A site where helix, strand and loop meet poses a mixed chemical problem: a binder must cover greasy side chains while repaying nearby charged and polar groups for the water they lose. Here the site belongs to a DUF2794 domain-containing protein from Pseudomonadota, and the binder is a 118-residue nanobody. Every structure is a computed model, and every outcome is a prediction drawn from those models rather than a measurement.

Target sequence: MSLSEDTDPSEQRAAARPAASNAQLSRVTFNRLELHRILNLYGRMVAEGEWRDYAIDFLRDRAVFSVFRRASEVPIYRIEKDPRLARKQGMYSVISATGLILRRGHELERVLLVIDRKLAVV

Starting nanobody: EVQLVESGGGLVQPGGSLRLSCAASGFTFEDYIMSWVRQAPGKGLEWIGRIFLGGTTKYNPSLKSLVTISRDNSKNTLYLQMNSLRAEDTATYYCARHALTNPEMDYWGQGTTVTVSS

The predicted pose of the binder on its target:
Amino acid sequence: MSLSEDTDPSEQRAAARPAASNAQLSRVTFNRLELHRILNLYGRMVAEGEWRDYAIDFLRDRAVFSVFRRASEVPIYRIEKDPRLARKQGMYSVISATGLILRRGHELERVLLVIDRKLAVV
Amino acid sequence: EVQLVESGGGLVQPGGSLRLSCAASGFTFEDYIMSWVRQAPGKGLEWIGRIFLGGTTKYNPSLKSLVTISRDNSKNTLYLQMNSLRAEDTATYYCARHALTNPEMDYWGQGTTVTVSS
């Protein structure tokens, strides 16, 4: 059974999430710890002037955190969680603007190091 | 329901300091990026700065030396410390919550008014 329906880009803007949408659809999400790690990285990179904007999409098969240098551009990075890969090369990945997978792995913190070189220096 | 209630505004002399508070309820405060925004009489909205989950801050460059944003997640409270206030800092000050999935502000408080006058 394929859930080919993409989430409306504005689904996340419904901050008071409709109960009906939760009942109809199982979506992959970032859990609280994952979000904190991603958003803390994002905050450091914004403070350093590298990143400007983001969007999060919760899809049927993956969760995607998209990073933008400017709001109307394609993402410069995507951070993805795909549970289907958890028992393979790992469910977390960082993907470049051209679609190249820069790092994939089982531990989000380690995968994020490909774009957070400042944590690796210490 | 989401509520943001600012307080601490009032009359202050030029050169003075003031600390504003924003009490948050109806959501898990520590999970959200928060901002302060102000609006001077007859002017548009001016973003002051935002604070991320881990306490990292980003400020409007024109206000950077005058303001400090902090948060106390145990009290569900956002703070704005303002120093060396001038007449042009007279405004209504709002706290705002950023949406979970993008950096747009989705809920705003009623605002607290700061008047800087000699």

Numbering runs sequentially along each chain, without an antibody scheme. Each candidate carries substitutions in the parent sequence, meaning the best nanobody so far, and is compared with it.

Problem 1. The starting nanobody has no reliable placement on the target, so its Asp31 (CDR1) and Phe52 (CDR2) have no assignable partners. How would binding shift with D31E and F52M?

Solution. It would likely weaken. The candidate also lacks a reliable placement, so contacts cannot explain the decline. The parent sequence stays.

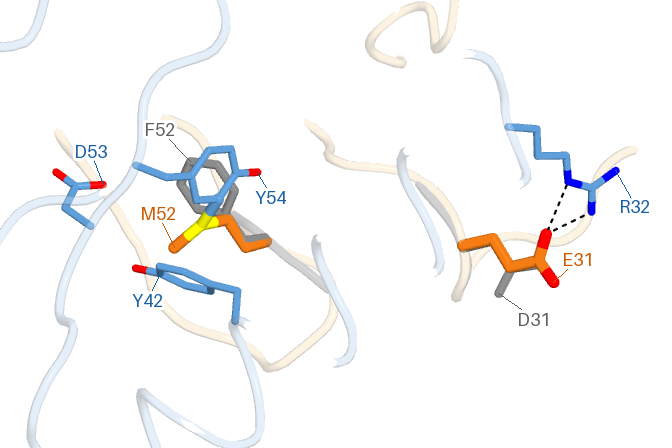
D31E and F52M, with the old binder overlaid on the new pose: old side chains are gray, new ones orange, and target Arg32, Tyr42, Asp53 and Tyr54 blue. Only one of the repeated predictions is pictured each time, with dashes for its possible hydrogen bonds; some don't hold up in repeat predictions, and the text doesn't count them.

Problem 2. Binder Glu30 (CDR1) and Glu104 (CDR3) likewise have no assignable partners. Is E30D with E104R predicted to improve on the parent sequence?

Solution. Yes, greatly, and it becomes the parent sequence. A defined complex emerges, with Asp30 grazing target Arg32 and His36, and Arg104 resting against target Gln12. The charge reversal may suit the target's nearby acidic groups, but neither substitution can be credited alone.

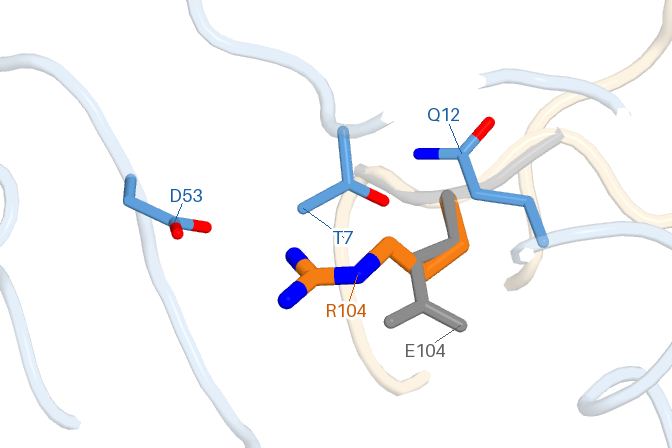
E104R near target Thr7, Gln12 and Asp53, with the old binder overlaid on the new pose.

Problem 3. Binder Asp31 now lies against target Arg32 and His36, forming a salt bridge and a hydrogen bond, respectively. Does D31E enhance binding?

Solution. No, predicted binding is sharply diminished, and the placement becomes uncertain. The charge is unchanged, so the longer side chain probably positions its carboxylate poorly.

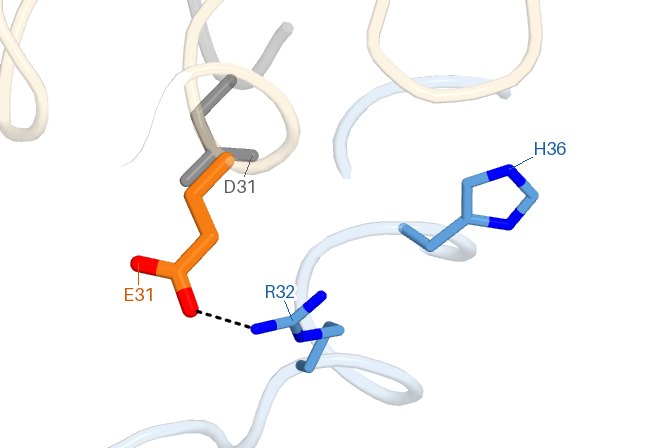
D31E beside target Arg32 and His36.

Problem 4. Binder Pro103 (CDR3) sits against Asp53 and Tyr54 on a target strand. How does P103K affect the thermodynamic favourability of binding?

Solution. It is predicted to drop steeply, with no convincing complex remaining. Long, charged lysine may not fit where compact proline does, and the loop may lose rigidity.

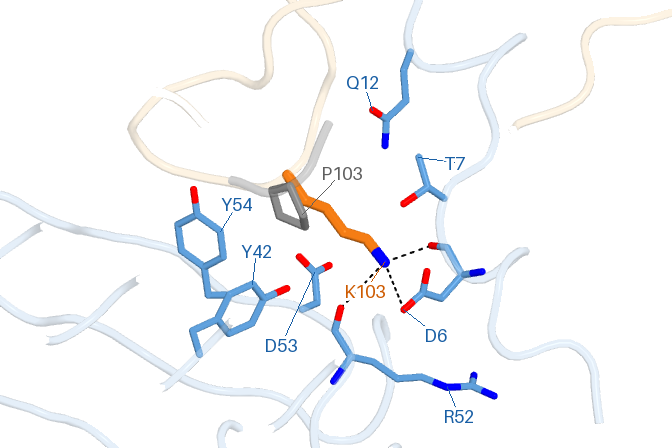
P103K amid target residues including Tyr42, Arg52, Asp53 and Tyr54.

Problem 5. Binder Arg50 (CDR2) forms a salt bridge with target Glu5, while Pro103 meets target Asp53 and Tyr54. Predict the effect of R50H with P103Y on complex formation.

Solution. It is predicted to be strongly disfavoured, and no dependable contacts remain. Shorter, mostly neutral histidine may miss the acid, or tyrosine may crowd the strand.

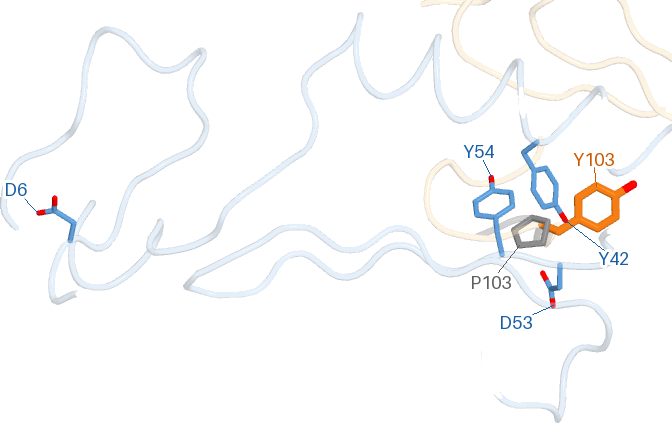
P103Y near target Asp6, Tyr42, Asp53 and Tyr54.

Problem 6. Binder Ala99 (CDR3) makes a backbone hydrogen bond to target Tyr54. Sort A99F into one of three bins: stronger binder, weaker binder or no change.

Solution. A much weaker binder is predicted, without a settled position. Phenylalanine has the same backbone groups, so its bulky ring probably disturbs the loop's shape or approach.

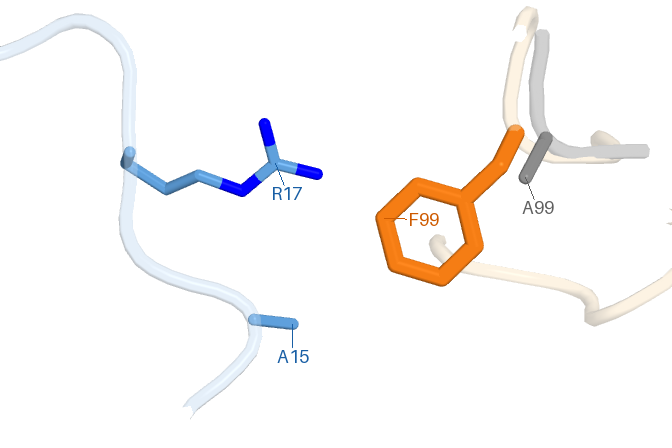
A99F near target Ala15 and Arg17.

Problem 7. Binder Thr56 (CDR2) only brushes Gly43, Arg44 and Ala47 on a target helix. How would binding shift with T56Y?

Solution. It would likely weaken. Tyrosine presses against all three residues, but the nanobody moves. Accommodating the large ring may cost more than the closer contact gains.

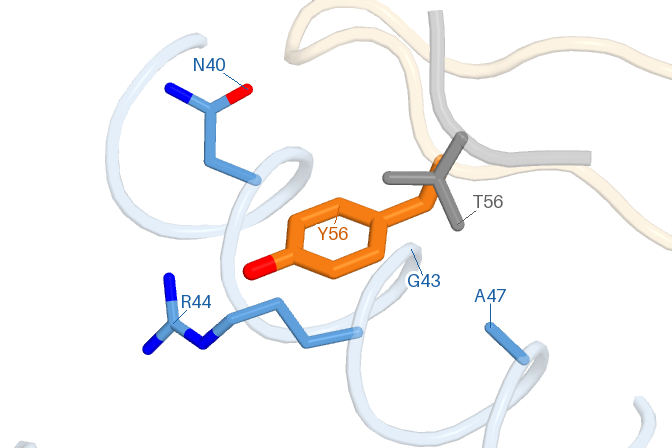
T56Y beside target Asn40, Gly43, Arg44 and Ala47.

Problem 8. Binder Thr28 (CDR1) skims target Arg32, and binder Asn102 (CDR3) skims target Tyr54. Is T28D with N102T an improvement on the parent sequence?

Solution. No, it is a predicted step backward. Asp28 still only skims Arg32, while Thr102 gains a backbone hydrogen bond to Tyr54. The nanobody also repositions, which may offset that bond, though the contacts reveal no clear cause.

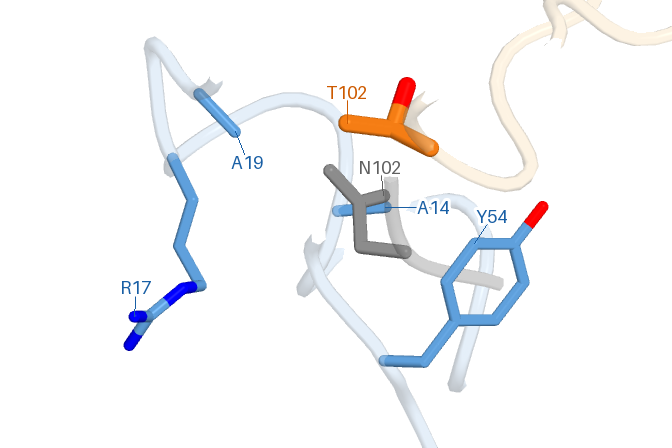
N102T near target Ala14, Arg17, Ala19 and Tyr54.

Problem 9. Binder Arg50 pairs with target Glu5, and Pro103 leans on target Asp53 and Tyr54. Does R50K with P103A enhance binding?

Solution. No, predicted binding is essentially unaltered, so the parent sequence stays. The nanobody shifts: Lys50 lacks the salt bridge and grazes target Tyr42 and Val46, Ala103 keeps contact with Tyr54, and binder Thr101 loses its packing against target Ile56. Apparently neither the bridge nor the proline ring is indispensable, and a small residue can serve at position 103.

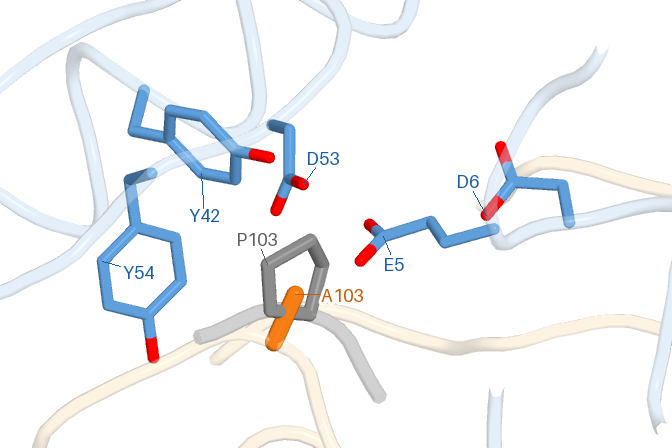
P103A near target Glu5, Asp6, Tyr42, Asp53 and Tyr54.

Problem 10. Binder Phe52 covers target Tyr42, Gly43 and Val46. How does F52S affect the favourability of binding?

Solution. It falls sharply in the prediction, leaving no trustworthy complex. Glycine leaves room on the helix for a flat ring, and small, polar serine probably cannot cover this hydrophobic patch.

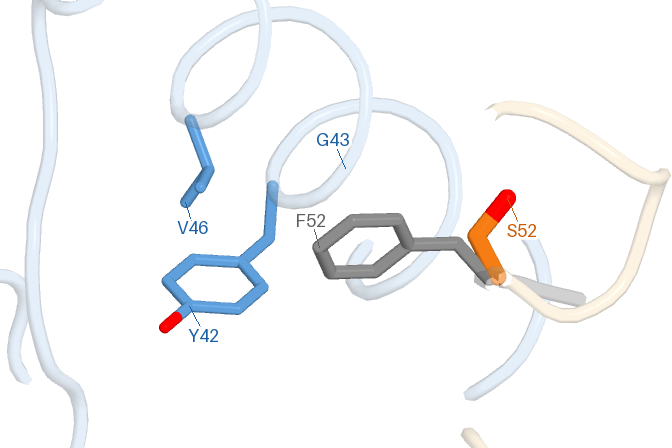
F52S overlaid on the parent's pose, beside target Tyr42, Gly43 and Val46.

Problem 11. Binder Asp31 engages target Arg32 and His36, while Arg104 contacts target Gln12. Predict the effect of D31T with R104T on complex formation.

Solution. It is predicted to be heavily disfavoured, and the placement is unresolved. Short, branched threonine may fit poorly at position 31 or lack reach at 104, but the effects cannot be separated.

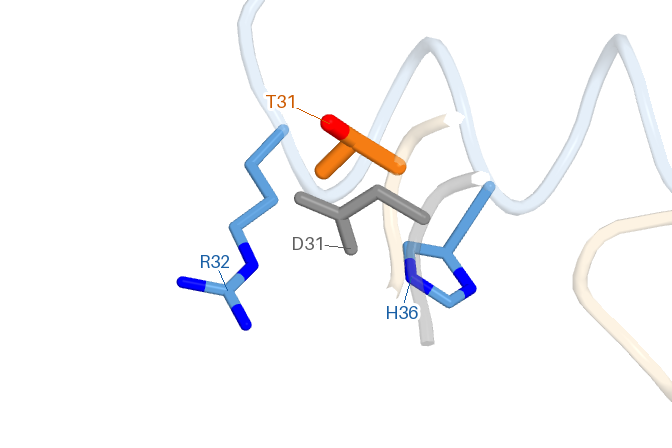
D31T beside target Arg32 and His36.

Problem 12. Binder Ile33 (CDR1) rests on target Tyr42, and Arg50 pairs with target Glu5. Does I33W with R50T belong under stronger binder, weaker binder or no change?

Solution. It is computed to be a far weaker binder, with no credible placement. Tryptophan may overcrowd Tyr42, while threonine gives up arginine's length and charge.

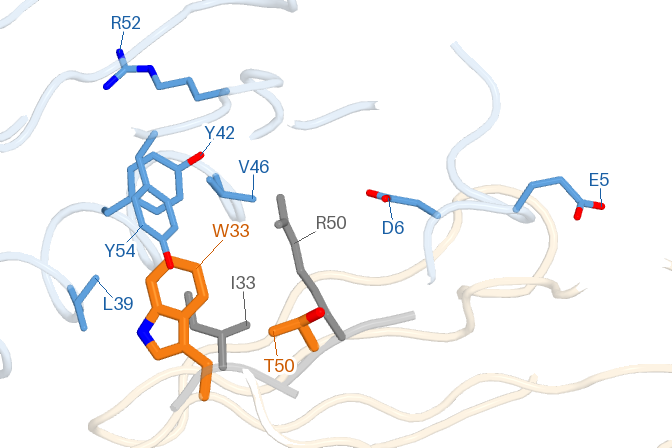
I33W and R50T amid target residues including Glu5, Leu39, Tyr42 and Val46.

Problem 13. Binder Thr56 lightly contacts target Gly43, Arg44 and Ala47. How would binding shift with T56I?

Solution. It would probably strengthen, and T56I joins the parent sequence. Isoleucine nestles against Gly43 and Arg44, and binder Trp47 gains contact with target Leu3. A moderate hydrophobic side chain plausibly covers the helix and arginine's carbon stem without the displacement seen with tyrosine.

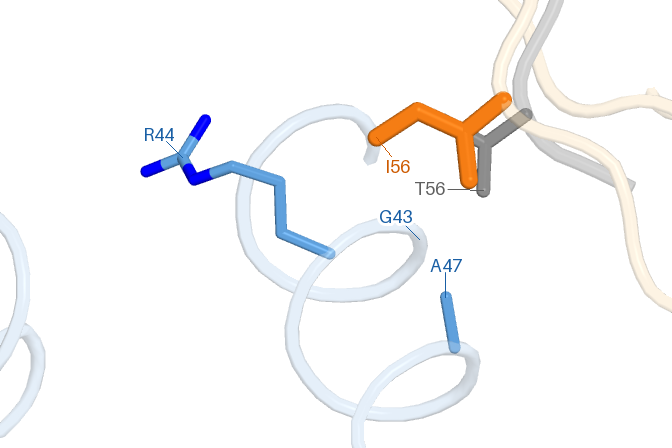
T56I beside target Gly43, Arg44 and Ala47.

Problem 14. Binder Phe52 lies over target Tyr42, Gly43 and Val46, and Arg104 meets target Gln12. Is F52Y with R104T predicted to improve on the parent sequence?

Solution. No, it is a large step backward, without a well-defined complex. Burying tyrosine's hydroxyl could be costly, but R104T also appeared in an earlier steep decline and could be responsible.

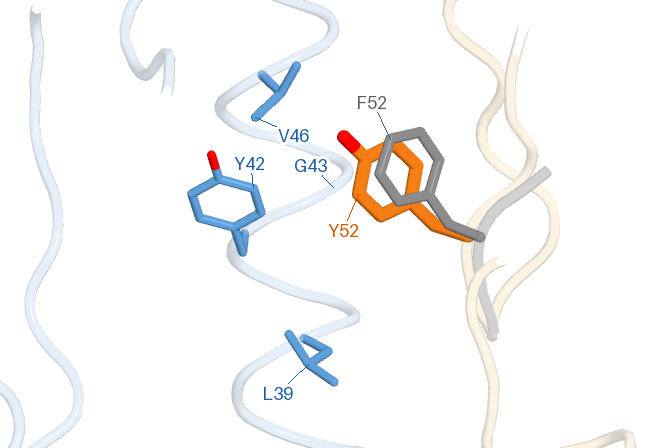
F52Y beside target Leu39, Tyr42, Gly43 and Val46.

Problem 15. Binder Thr101 (CDR3) contacts target Ile56 and Phe58, sharing a backbone-to-backbone hydrogen bond with the former, while Arg104 touches target Gln12. Does T101F with R104Y enhance binding?

Solution. No, modelled binding is greatly diminished. Phe101 preserves threonine's contacts, Tyr104 switches to target Arg13, and binder Trp47 leaves target Leu3. These modest changes do not readily explain so large a decline.

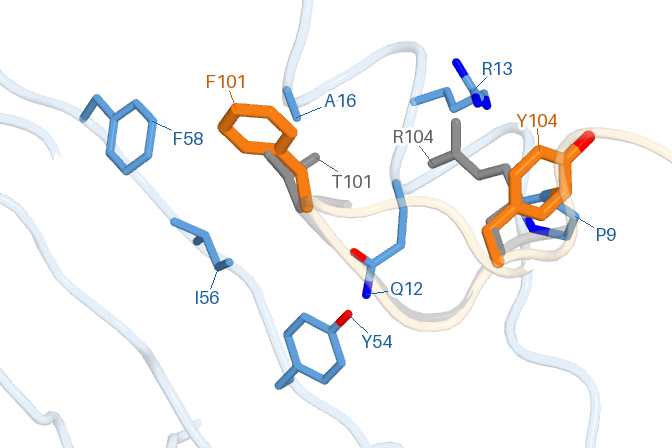
T101F and R104Y amid target residues including Gln12, Arg13, Ile56 and Phe58.

Problem 16. Binder Arg50 now only grazes target Pro9, Tyr42, Val46 and Arg52, while Arg104 rests on target Gln12. How does R50L with R104S affect the favourability of binding?

Solution. It is expected to plunge, and the nanobody has no reliable placement. Removing two positive charges near the target's acidic amino-terminal loop may be the cause.

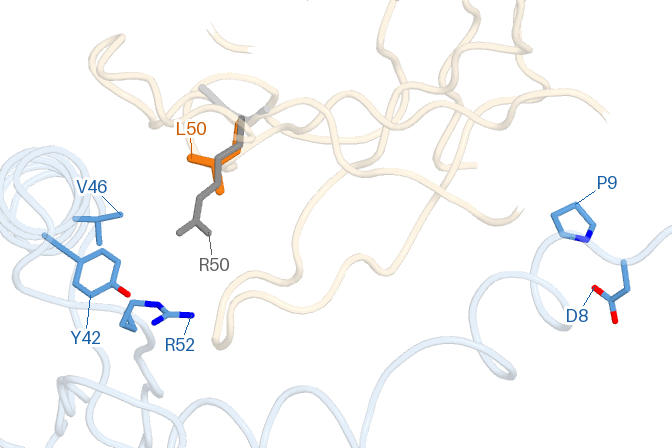
R50L near target Asp8, Pro9, Tyr42, Val46 and Arg52.

Problem 17. Binder Asp31 has its salt bridge to target Arg32 and hydrogen bond to target His36, while binder Gly54 (CDR2) makes a backbone hydrogen bond to target Asn40. Predict the effect of D31L with G54D on complex formation.

Solution. It is predicted to be favoured, and both substitutions are kept. Leu31 lies against Arg32 and His36, Asp54 meets Asn40, and binder Asp30 gains a hydrogen bond to His36. Binder Trp47 and Lys58 lose their packing against target Leu3 and Val46, respectively. Asp30 may inherit the polar role while leucine supplies nonpolar contact, though neither substitution is tested alone.

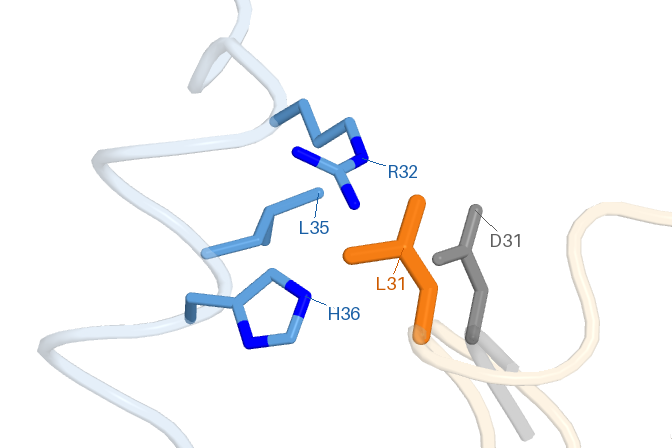
D31L beside target Arg32, Leu35 and His36.

This candidate is the best overall, carrying E30D, D31L, G54D, T56I and E104R. It is predicted to bind far better than the start, with moderate confidence in its interface.

Final nanobody: EVQLVESGGGLVQPGGSLRLSCAASGFTFDLYIMSWVRQAPGKGLEWIGRIFLDGITKYNPSLKSLVTISRDNSKNTLYLQMNSLRAEDTATYYCARHALTNPRMDYWGQGTTVTVSS

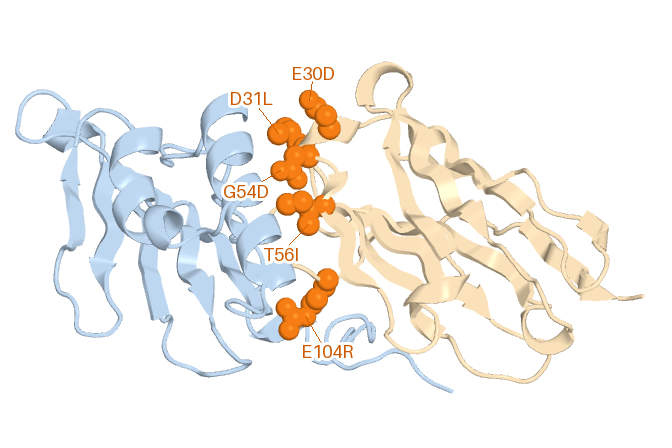
The final complex, with the target pale blue, the binder pale orange and side chains that differ from the start as orange spheres.

On the target's helical surface, the predictions favour hydrophobic coverage edged by polar groups. An acid at binder position 30 engages target Arg32 and His36, with Leu31 alongside. Binder Ile33 and Phe52 cover target Tyr42, Leu53 meets target His36 and Leu39, Asp54 meets target Asn40, and a medium-sized aliphatic residue at position 56 rests on target Arg44. Single substitutions support the binder's Phe52 and Ile56 most directly.

Along the target strand, the predictions favour backbone hydrogen bonds from binder Ala99 and Leu100 to target Tyr54 and from binder Thr101 to target Ile56, with a compact residue at position 103. Positive side chains appear preferable at binder positions 50 and 104, although neither is varied alone: in the final model Arg50 pairs with target Asp6, while Arg104 has no evident contact.

The predictions argue against bulky residues at binder positions 99 and 103, serine at 52, tyrosine at 56 and glutamate at 31. Preserving a charge or adding a contact seems to help little when it disturbs the overall fit.